Scientist: This site on acylphosphatase mixes positive charges and polar backbone groups with greasy aromatic rings. How does a nanobody accommodate both kinds of chemistry?
The target sequence is: MKRLSALVYGKVQGVFFRRNTELIALKLGLTGYVENLKDGSVKVVAEGEEDKLKDLLVWLHKGPENAIVERVSYDFLQATGEFKTFTKVWSKDAFWL
The starting nanobody, numbered sequentially along its chain, is: QVQLQESGGGLVQAGGSLRLSCAASGTTFSIYNVGWYRQAPGKERELVAGIDDEELTKYADSVKSRFTISRDNAKNTVYLQMNSLKPEDTAVYYCAARFLRDLKRVYWGQGTQVTVSS

Folding the sequences together gives this model.
């Protein structure tokens, strides 16, 4: 069991990137989370079988229909097993007043 | 000129309900995220409820289960359904929003008064 840590850059917020990542990760049996970051990127942390993580990574380079993915920065790490499911999470407090 | 227009405030008896609306005009960009804030006399403004571009929601503990935030992206409008109102909910309610393609800028409405009588 491994961890994928990825940052997705481009026109990737406001296009249901998080919803589609969540759906695909759950279908692949992965745990973790997806969030929008202040700089306009999408962060994905996923844990599970390495071949399923690679399938997710391929999709992250494509994204949903209305997204334009310009770059994916990623790393494979040791899994911690800390996640029970895959969720989308709130943008960090920098988006709220 | 981008504007946010709140409506639906007023006077209501405790236990009653109100529905606030926040309509955006003067832009073709969709609302990215939006929050309802309130400020009572002598108190700091506080976040009451928020909803993001994928309809994930957040609520202040004091209003959880009583208030519901929702959005209608086709109308660029956000709603706050307020049920089981209490006198302590009395405040001026403001909406604040960011829009897609202008995420660094926050727009504020003028506010609408909500008064809950005992």

Colleague: The structures and binding outcomes here are computed predictions, not measurements, so experiments would have to confirm them. At the start, the binder's CDR2 acids D52, D53 and E54 form salt bridges with target R18. Binder L56 and K58 lie against target W90, while CDR1, CDR3 and the framework meet the target's tail, F95 to L97. Each round modifies the running best and is compared with it.

Scientist: What does G35D+I51L do?

Colleague: The modelled interface deteriorates. In CDR1, the glycine grazes target W96, while the aspartate rests on target F95. In CDR2, L51 keeps only the isoleucine's faint contact with target W90. Placing a charge against a ring may be costly, but either change could be responsible.

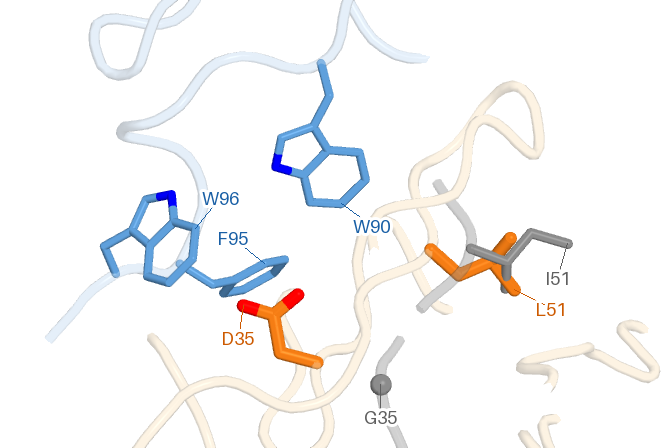
G35D+I51L beside target W90, F95 and W96, with old side chains gray, new ones orange and target residues blue. These views use one predicted model apiece and draw its polar contacts as dashes; the text counts only contacts that most of the models share.

Scientist: And L56F+V106I?

Colleague: That pair is predicted to be deleterious. The CDR2 leucine spans target K88, V89 and W90, whereas phenylalanine keeps only W90. In CDR3, residue 106 comes off target L97. Binder Y32 also loses its hydrogen bond to target Q13, and binder R98 its packing on target F95. Larger side chains give less contact here.

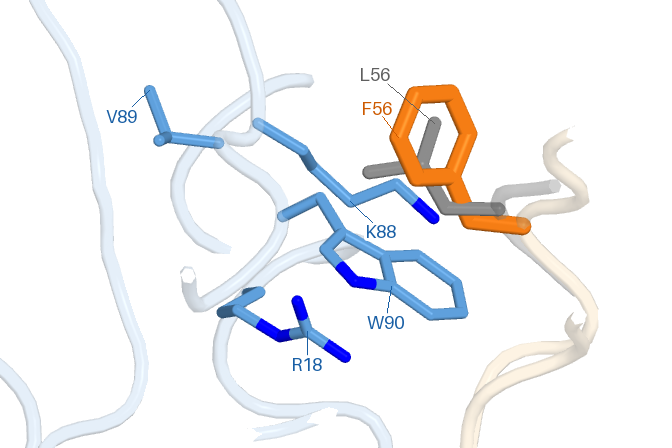
L56F near target R18, K88, V89 and W90.

Scientist: How about Y32M+E54D?

Colleague: It is predicted to be neutral and isn't kept. Methionine gives up the CDR1 tyrosine's hydrogen bonds to target Q13 and N36. The shorter acid still reaches target K88 and the R19 backbone, but loses the R18 salt bridge and the bonds to the F17 and R18 backbone. New contacts may compensate, including a salt bridge from binder E55 to target R19.

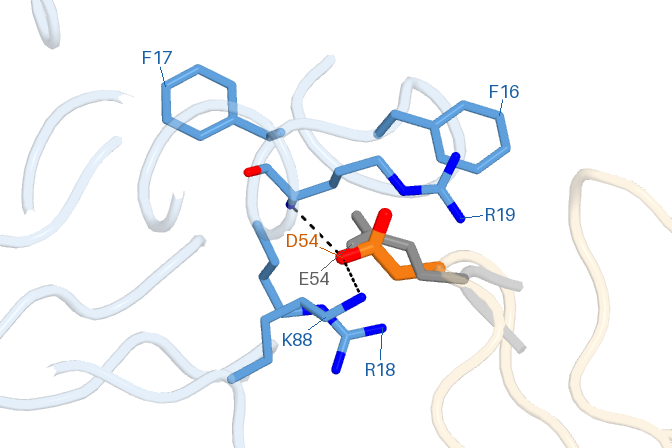
E54D among target F16, F17, R18, R19 and K88.

Scientist: What happens with G50M?

Colleague: The modelled interface improves, making this the running best. The CDR2 glycine only brushes target W90 and W96, while methionine settles against W90. Its flexible, nonpolar chain probably fills space beside the ring. Binder L100 also gains contact with target Q13, although binder Y32 loses its hydrogen bond there.

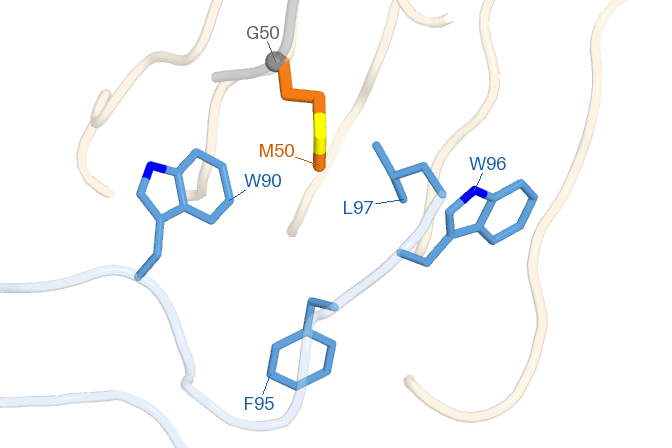
G50M beside target W90, F95, W96 and L97.

Scientist: Then E54F?

Colleague: It is predicted to be strongly deleterious. The glutamate bonds to the backbone of target F17, R18 and R19, around the start of a helix, and pairs with the charges of R18 and K88. Backbone NH groups at a helix start suit a carboxylate, and phenylalanine cannot satisfy them. The variant has no reliable predicted placement on the target.

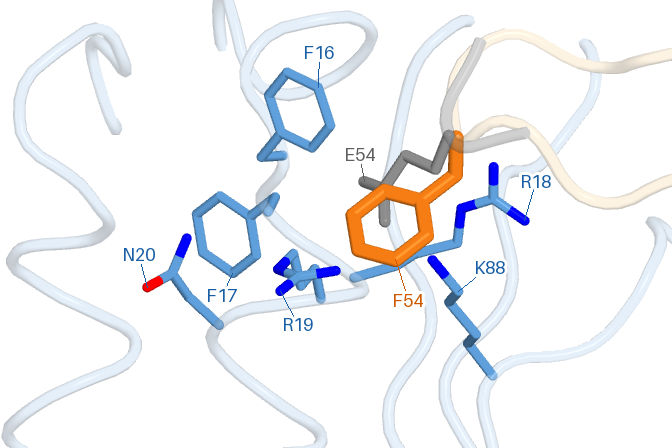
E54F laid onto the earlier design's pose, near target F16, F17, R18, R19, N20 and K88.

Scientist: Where does L56I+R98Q lead?

Colleague: The modelled interface deteriorates. Isoleucine retains target K88 and W90 but misses V89. In CDR3, glutamine lies against target F95 and W96, which the arginine only skims, yet binder L100 leaves target Q13 and G14. That loss may outweigh the new packing, though neither change is isolated.

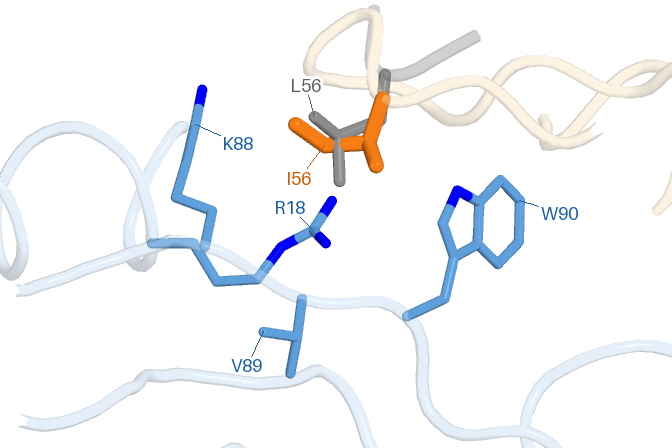
L56I near target R18, K88, V89 and W90.

Scientist: And Y32P?

Colleague: Proline is predicted to be deleterious. The tyrosine's hydrogen bond to target N36 disappears with no replacement, and binder L100 loses target G14, despite extra packing by binder E54 and V106. Proline lacks a polar tip and restricts the backbone, so it may also reshape CDR1.

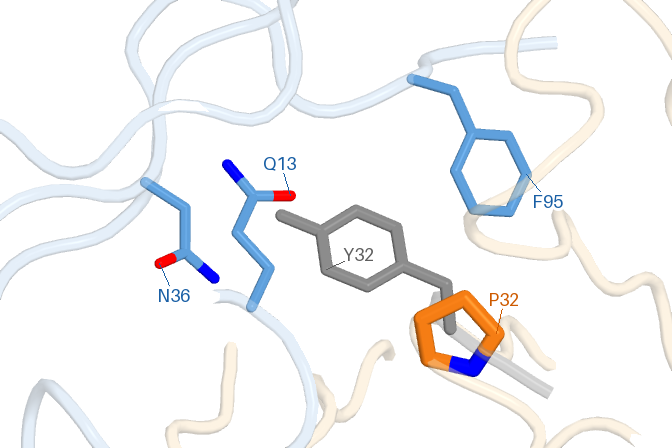
Y32P near target Q13, N36 and F95.

Scientist: What follows from D53G?

Colleague: The modelled interface deteriorates sharply. The aspartate rests on target G14, hydrogen bonds to its backbone and to target N36, and pairs with target R18. Glycine removes that side chain and may loosen the loop. The resulting complex is too uncertain to describe.

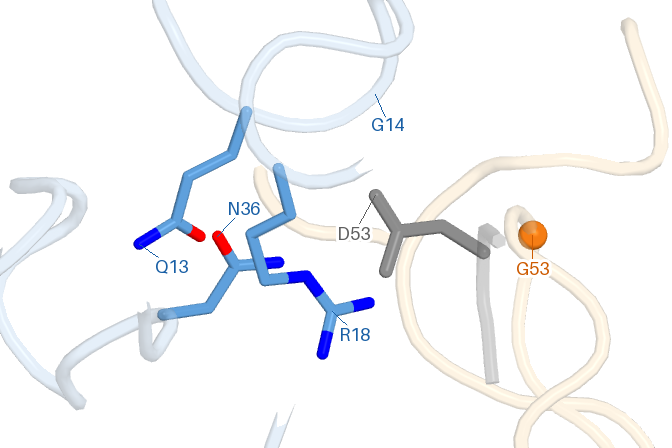
D53G near target Q13, G14, R18 and N36.

Scientist: How does Y32R+V106L fare?

Colleague: It is predicted to be beneficial, and both changes join the running best. Residue 32 trades its bond to target N36 for a hydrogen bond to target Q13 and a salt bridge with target D93. L106 lies on target W96, as the valine does. Binder R98 gains packing on D93, while binder E54 loses a backbone bond to target K88. The new charge pair is a plausible cause, but leucine may contribute.

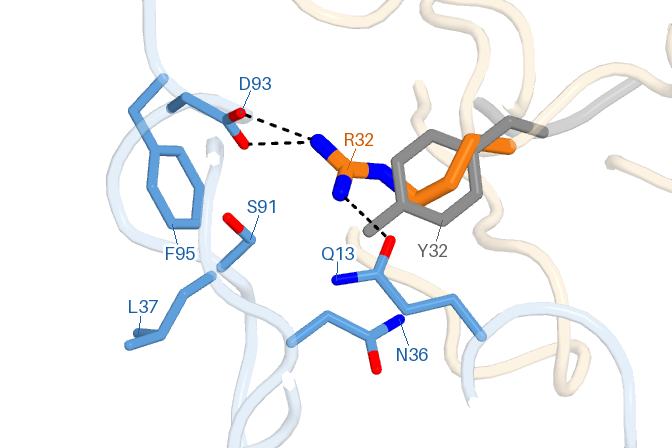
Y32R among target Q13, N36, L37, S91, D93 and F95.

Scientist: What about V34A+R101G?

Colleague: The modelled interface improves, and this becomes the running best. In CDR1, alanine just grazes target W96, where valine has no lasting contact. In CDR3, glycine drops the arginine's marginal contact with target K11. Removing a positive charge near a lysine might help, but these contacts don't really explain the gain.

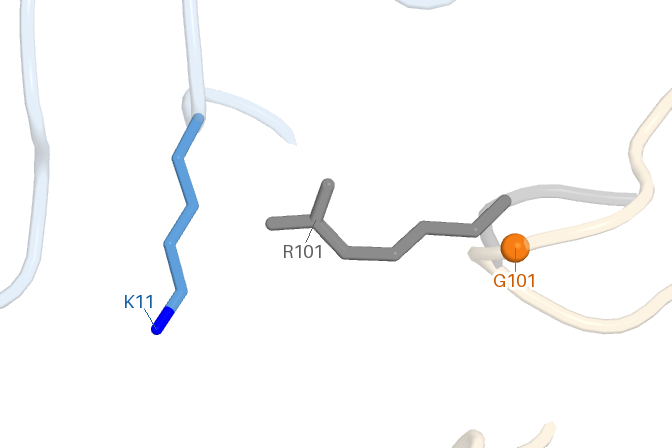
R101G near target K11.

Scientist: And G35S+L103Q?

Colleague: Together they are predicted to be deleterious. Serine loses the glycine's light touch on target W96. CDR3 residue 103 stays peripheral, near target Q13, K38 and G40, but no longer brushes L37. Binder N33 comes off target A94, while binder R32 gains a hydrogen bond to target S91. Such small shifts leave the cause unclear.

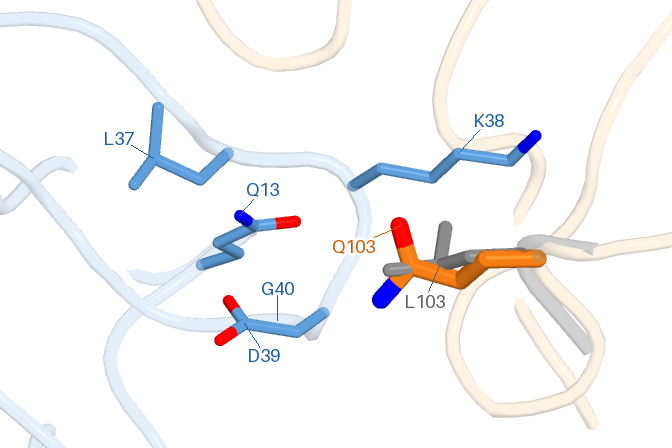
L103Q near target Q13, L37, K38, D39 and G40.

Scientist: What does R32S+L56Y give?

Colleague: A large deterioration of the modelled interface. Serine loses the arginine's bonds to target Q13 and D93, presumably being too short. Tyrosine adds a hydrogen bond to target K88 but abandons target W90. Binder R98 also loses its bond to the D93 backbone, and binder L100 leaves target G14. Both changes remove contacts, so I can't divide the blame.

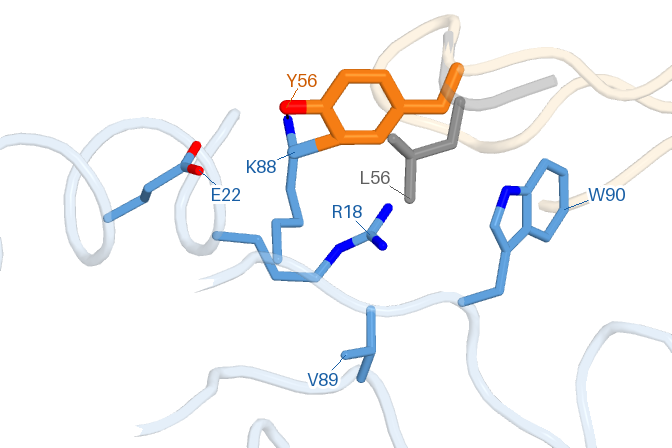
L56Y near target R18, E22, K88, V89 and W90.

Scientist: And E54Q+L100R?

Colleague: The pair is predicted to be severely deleterious, with no dependable binding arrangement. Glutamine has roughly glutamate's shape but lacks the charge for salt bridges with target R18 and K88. Arginine replaces a CDR3 leucine nestled against target Q13 and G14. Both make the binder more positive near a positive site, and either could be disruptive.

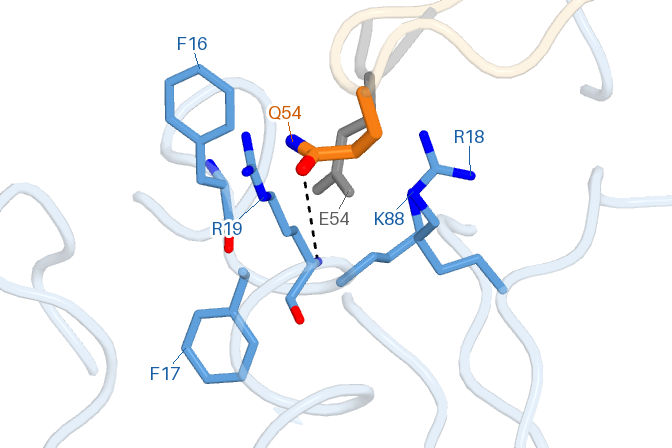
E54Q shown with target F16, F17, R18, R19 and K88.

Scientist: What comes of A34V+M50G?

Colleague: With these reversions, the modelled interface deteriorates. The methionine now lies against target W90, A94 and F95, whereas glycine only skims the rings. Residue 34 stays marginal, shifting from target W96 to F95. Binder L56 loses target K88, though binder N33 and L47 gain contacts with the tail.

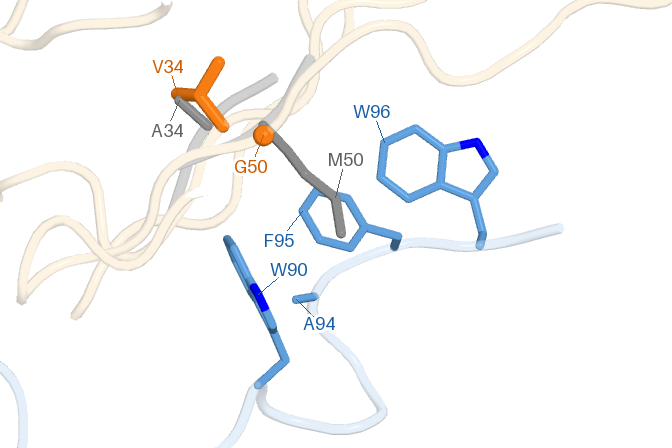
A34V+M50G near target W90, A94, F95 and W96.

Scientist: And M50G by itself?

Colleague: That is also predicted to be deleterious. Glycine keeps just a faint contact with target W90, binder L56 again leaves target K88, and framework L47 again meets target F95. Removing methionine is therefore enough to cause a decline, which leaves the role of A34 unsettled.

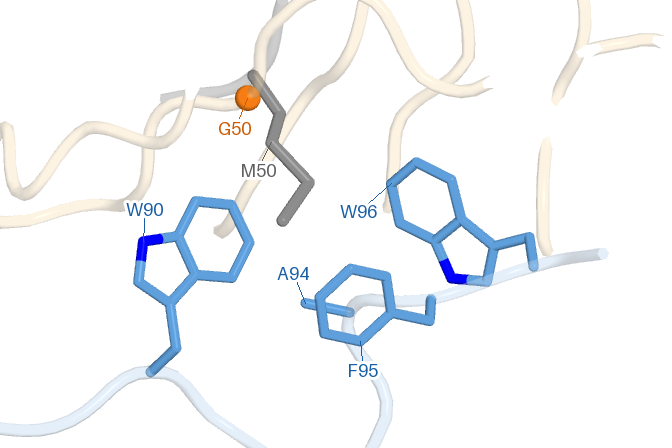
M50G beside target W90, A94, F95 and W96.

Scientist: How does D53N+R98S turn out?

Colleague: The modelled interface deteriorates greatly. Asparagine hydrogen bonds to target Q13 and N36 but loses G14 and the R18 salt bridge. Serine loses the arginine's bond to the target D93 backbone. Binder E54 shifts from the target F17 and R18 backbone toward G14 and V15. The charge at 53 may help position its neighbor, although R98S confounds that reading.

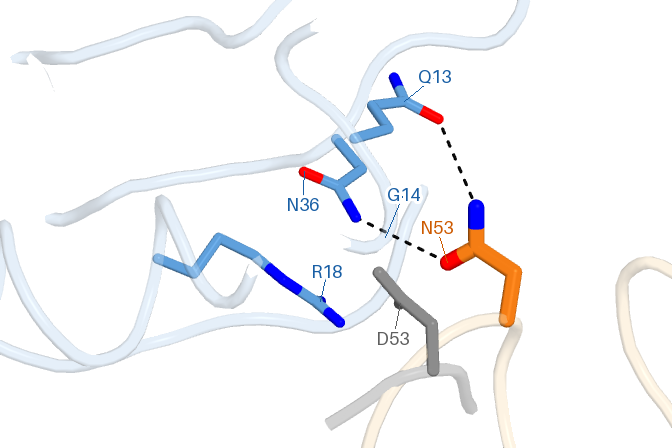
D53N near target Q13, G14, R18 and N36.

Scientist: What about M50Y?

Colleague: It is predicted to be strongly deleterious. Tyrosine keeps target W90 and F95 and exchanges A94 for W96. Around it, binder N33 loses target A94, binder D52 loses W90, and binder L56 loses target K88. The rigid ring probably displaces neighbors that methionine accommodates.

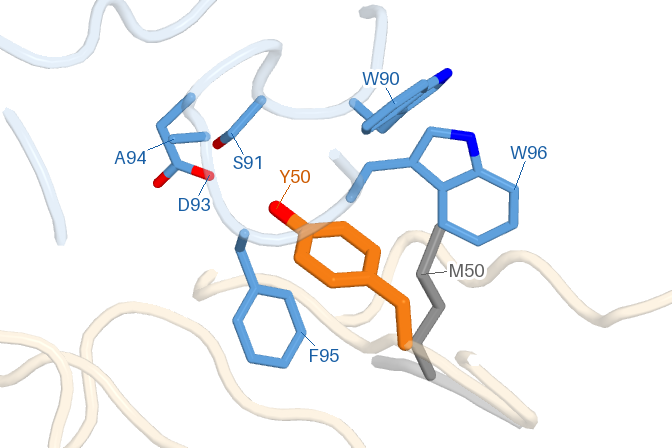
M50Y among target W90, S91, D93, A94, F95 and W96.

Scientist: And M50G+E54D?

Colleague: The modelled interface deteriorates steeply, more than with M50G alone. Glycine again forfeits the methionine's packing, though framework Y37 and L47 meet target F95. Aspartate pairs with target R19 and K88 but loses the R18 salt bridge and the F17 and R18 backbone bonds. Its shorter reach seems costly here. Since Y32M+E54D is neutral, that cost may depend on the surrounding residues.

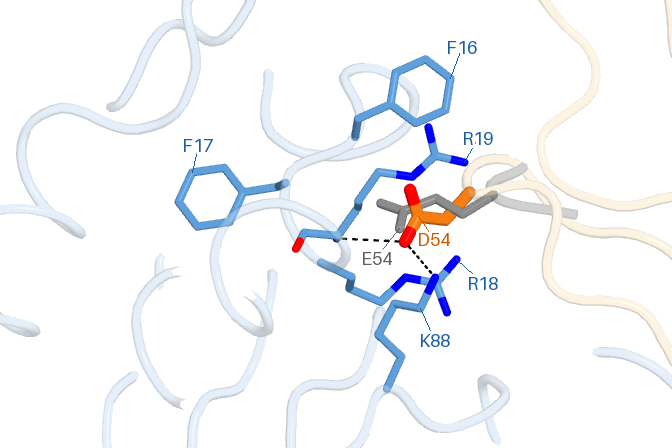
E54D beside target F16, F17, R18, R19 and K88.

Scientist: Which design comes out best overall?

Colleague: The one carrying Y32R+V34A+G50M+R101G+V106L. Its modelled interface is greatly improved over the start and is predicted with confidence.
Its sequence is: QVQLQESGGGLVQAGGSLRLSCAASGTTFSIRNAGWYRQAPGKERELVAMIDDEELTKYADSVKSRFTISRDNAKNTVYLQMNSLKPEDTAVYYCAARFLGDLKRLYWGQGTQVTVSS

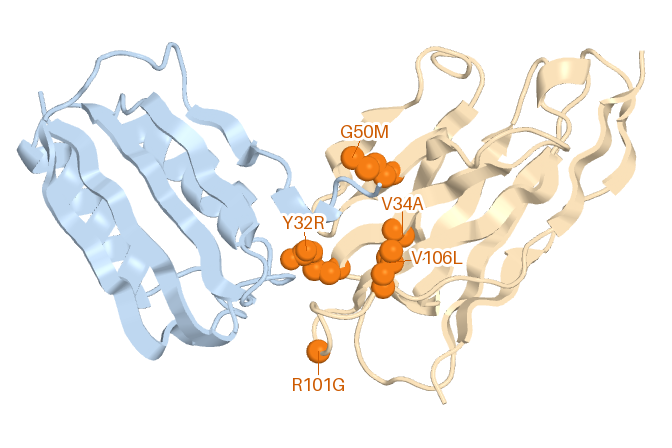
The whole final complex, with the target pale blue, the binder pale orange and side chains that differ from the start as orange spheres.

Scientist: So what does this target want from a binder?

Colleague: The predictions favor an acidic CDR2 with nonpolar packing beside it. Binder D53 links target G14, R18 and N36, while binder E54 reaches the F17 to R19 backbone and the charges of R18 and K88. Binder D52 also pairs with R18, though it is never varied. Position 50 favors a flexible hydrophobic chain, with methionine against target W90, A94 and F95.

Supporting preferences are less certain because they rest on paired changes. They are arginine at binder 32 and 98, both reaching target D93, and leucine at binder 56, 100 and 106, against target W90, G14 and W96 respectively. A34 and G101 are favored together, for unclear reasons.

The predictions argue against removing the charge at binder 53 or 54, placing glycine or tyrosine at 50, and putting proline at 32. More tentatively, they disfavor shortening E54, aromatic rings at 56 and polar replacements for G35.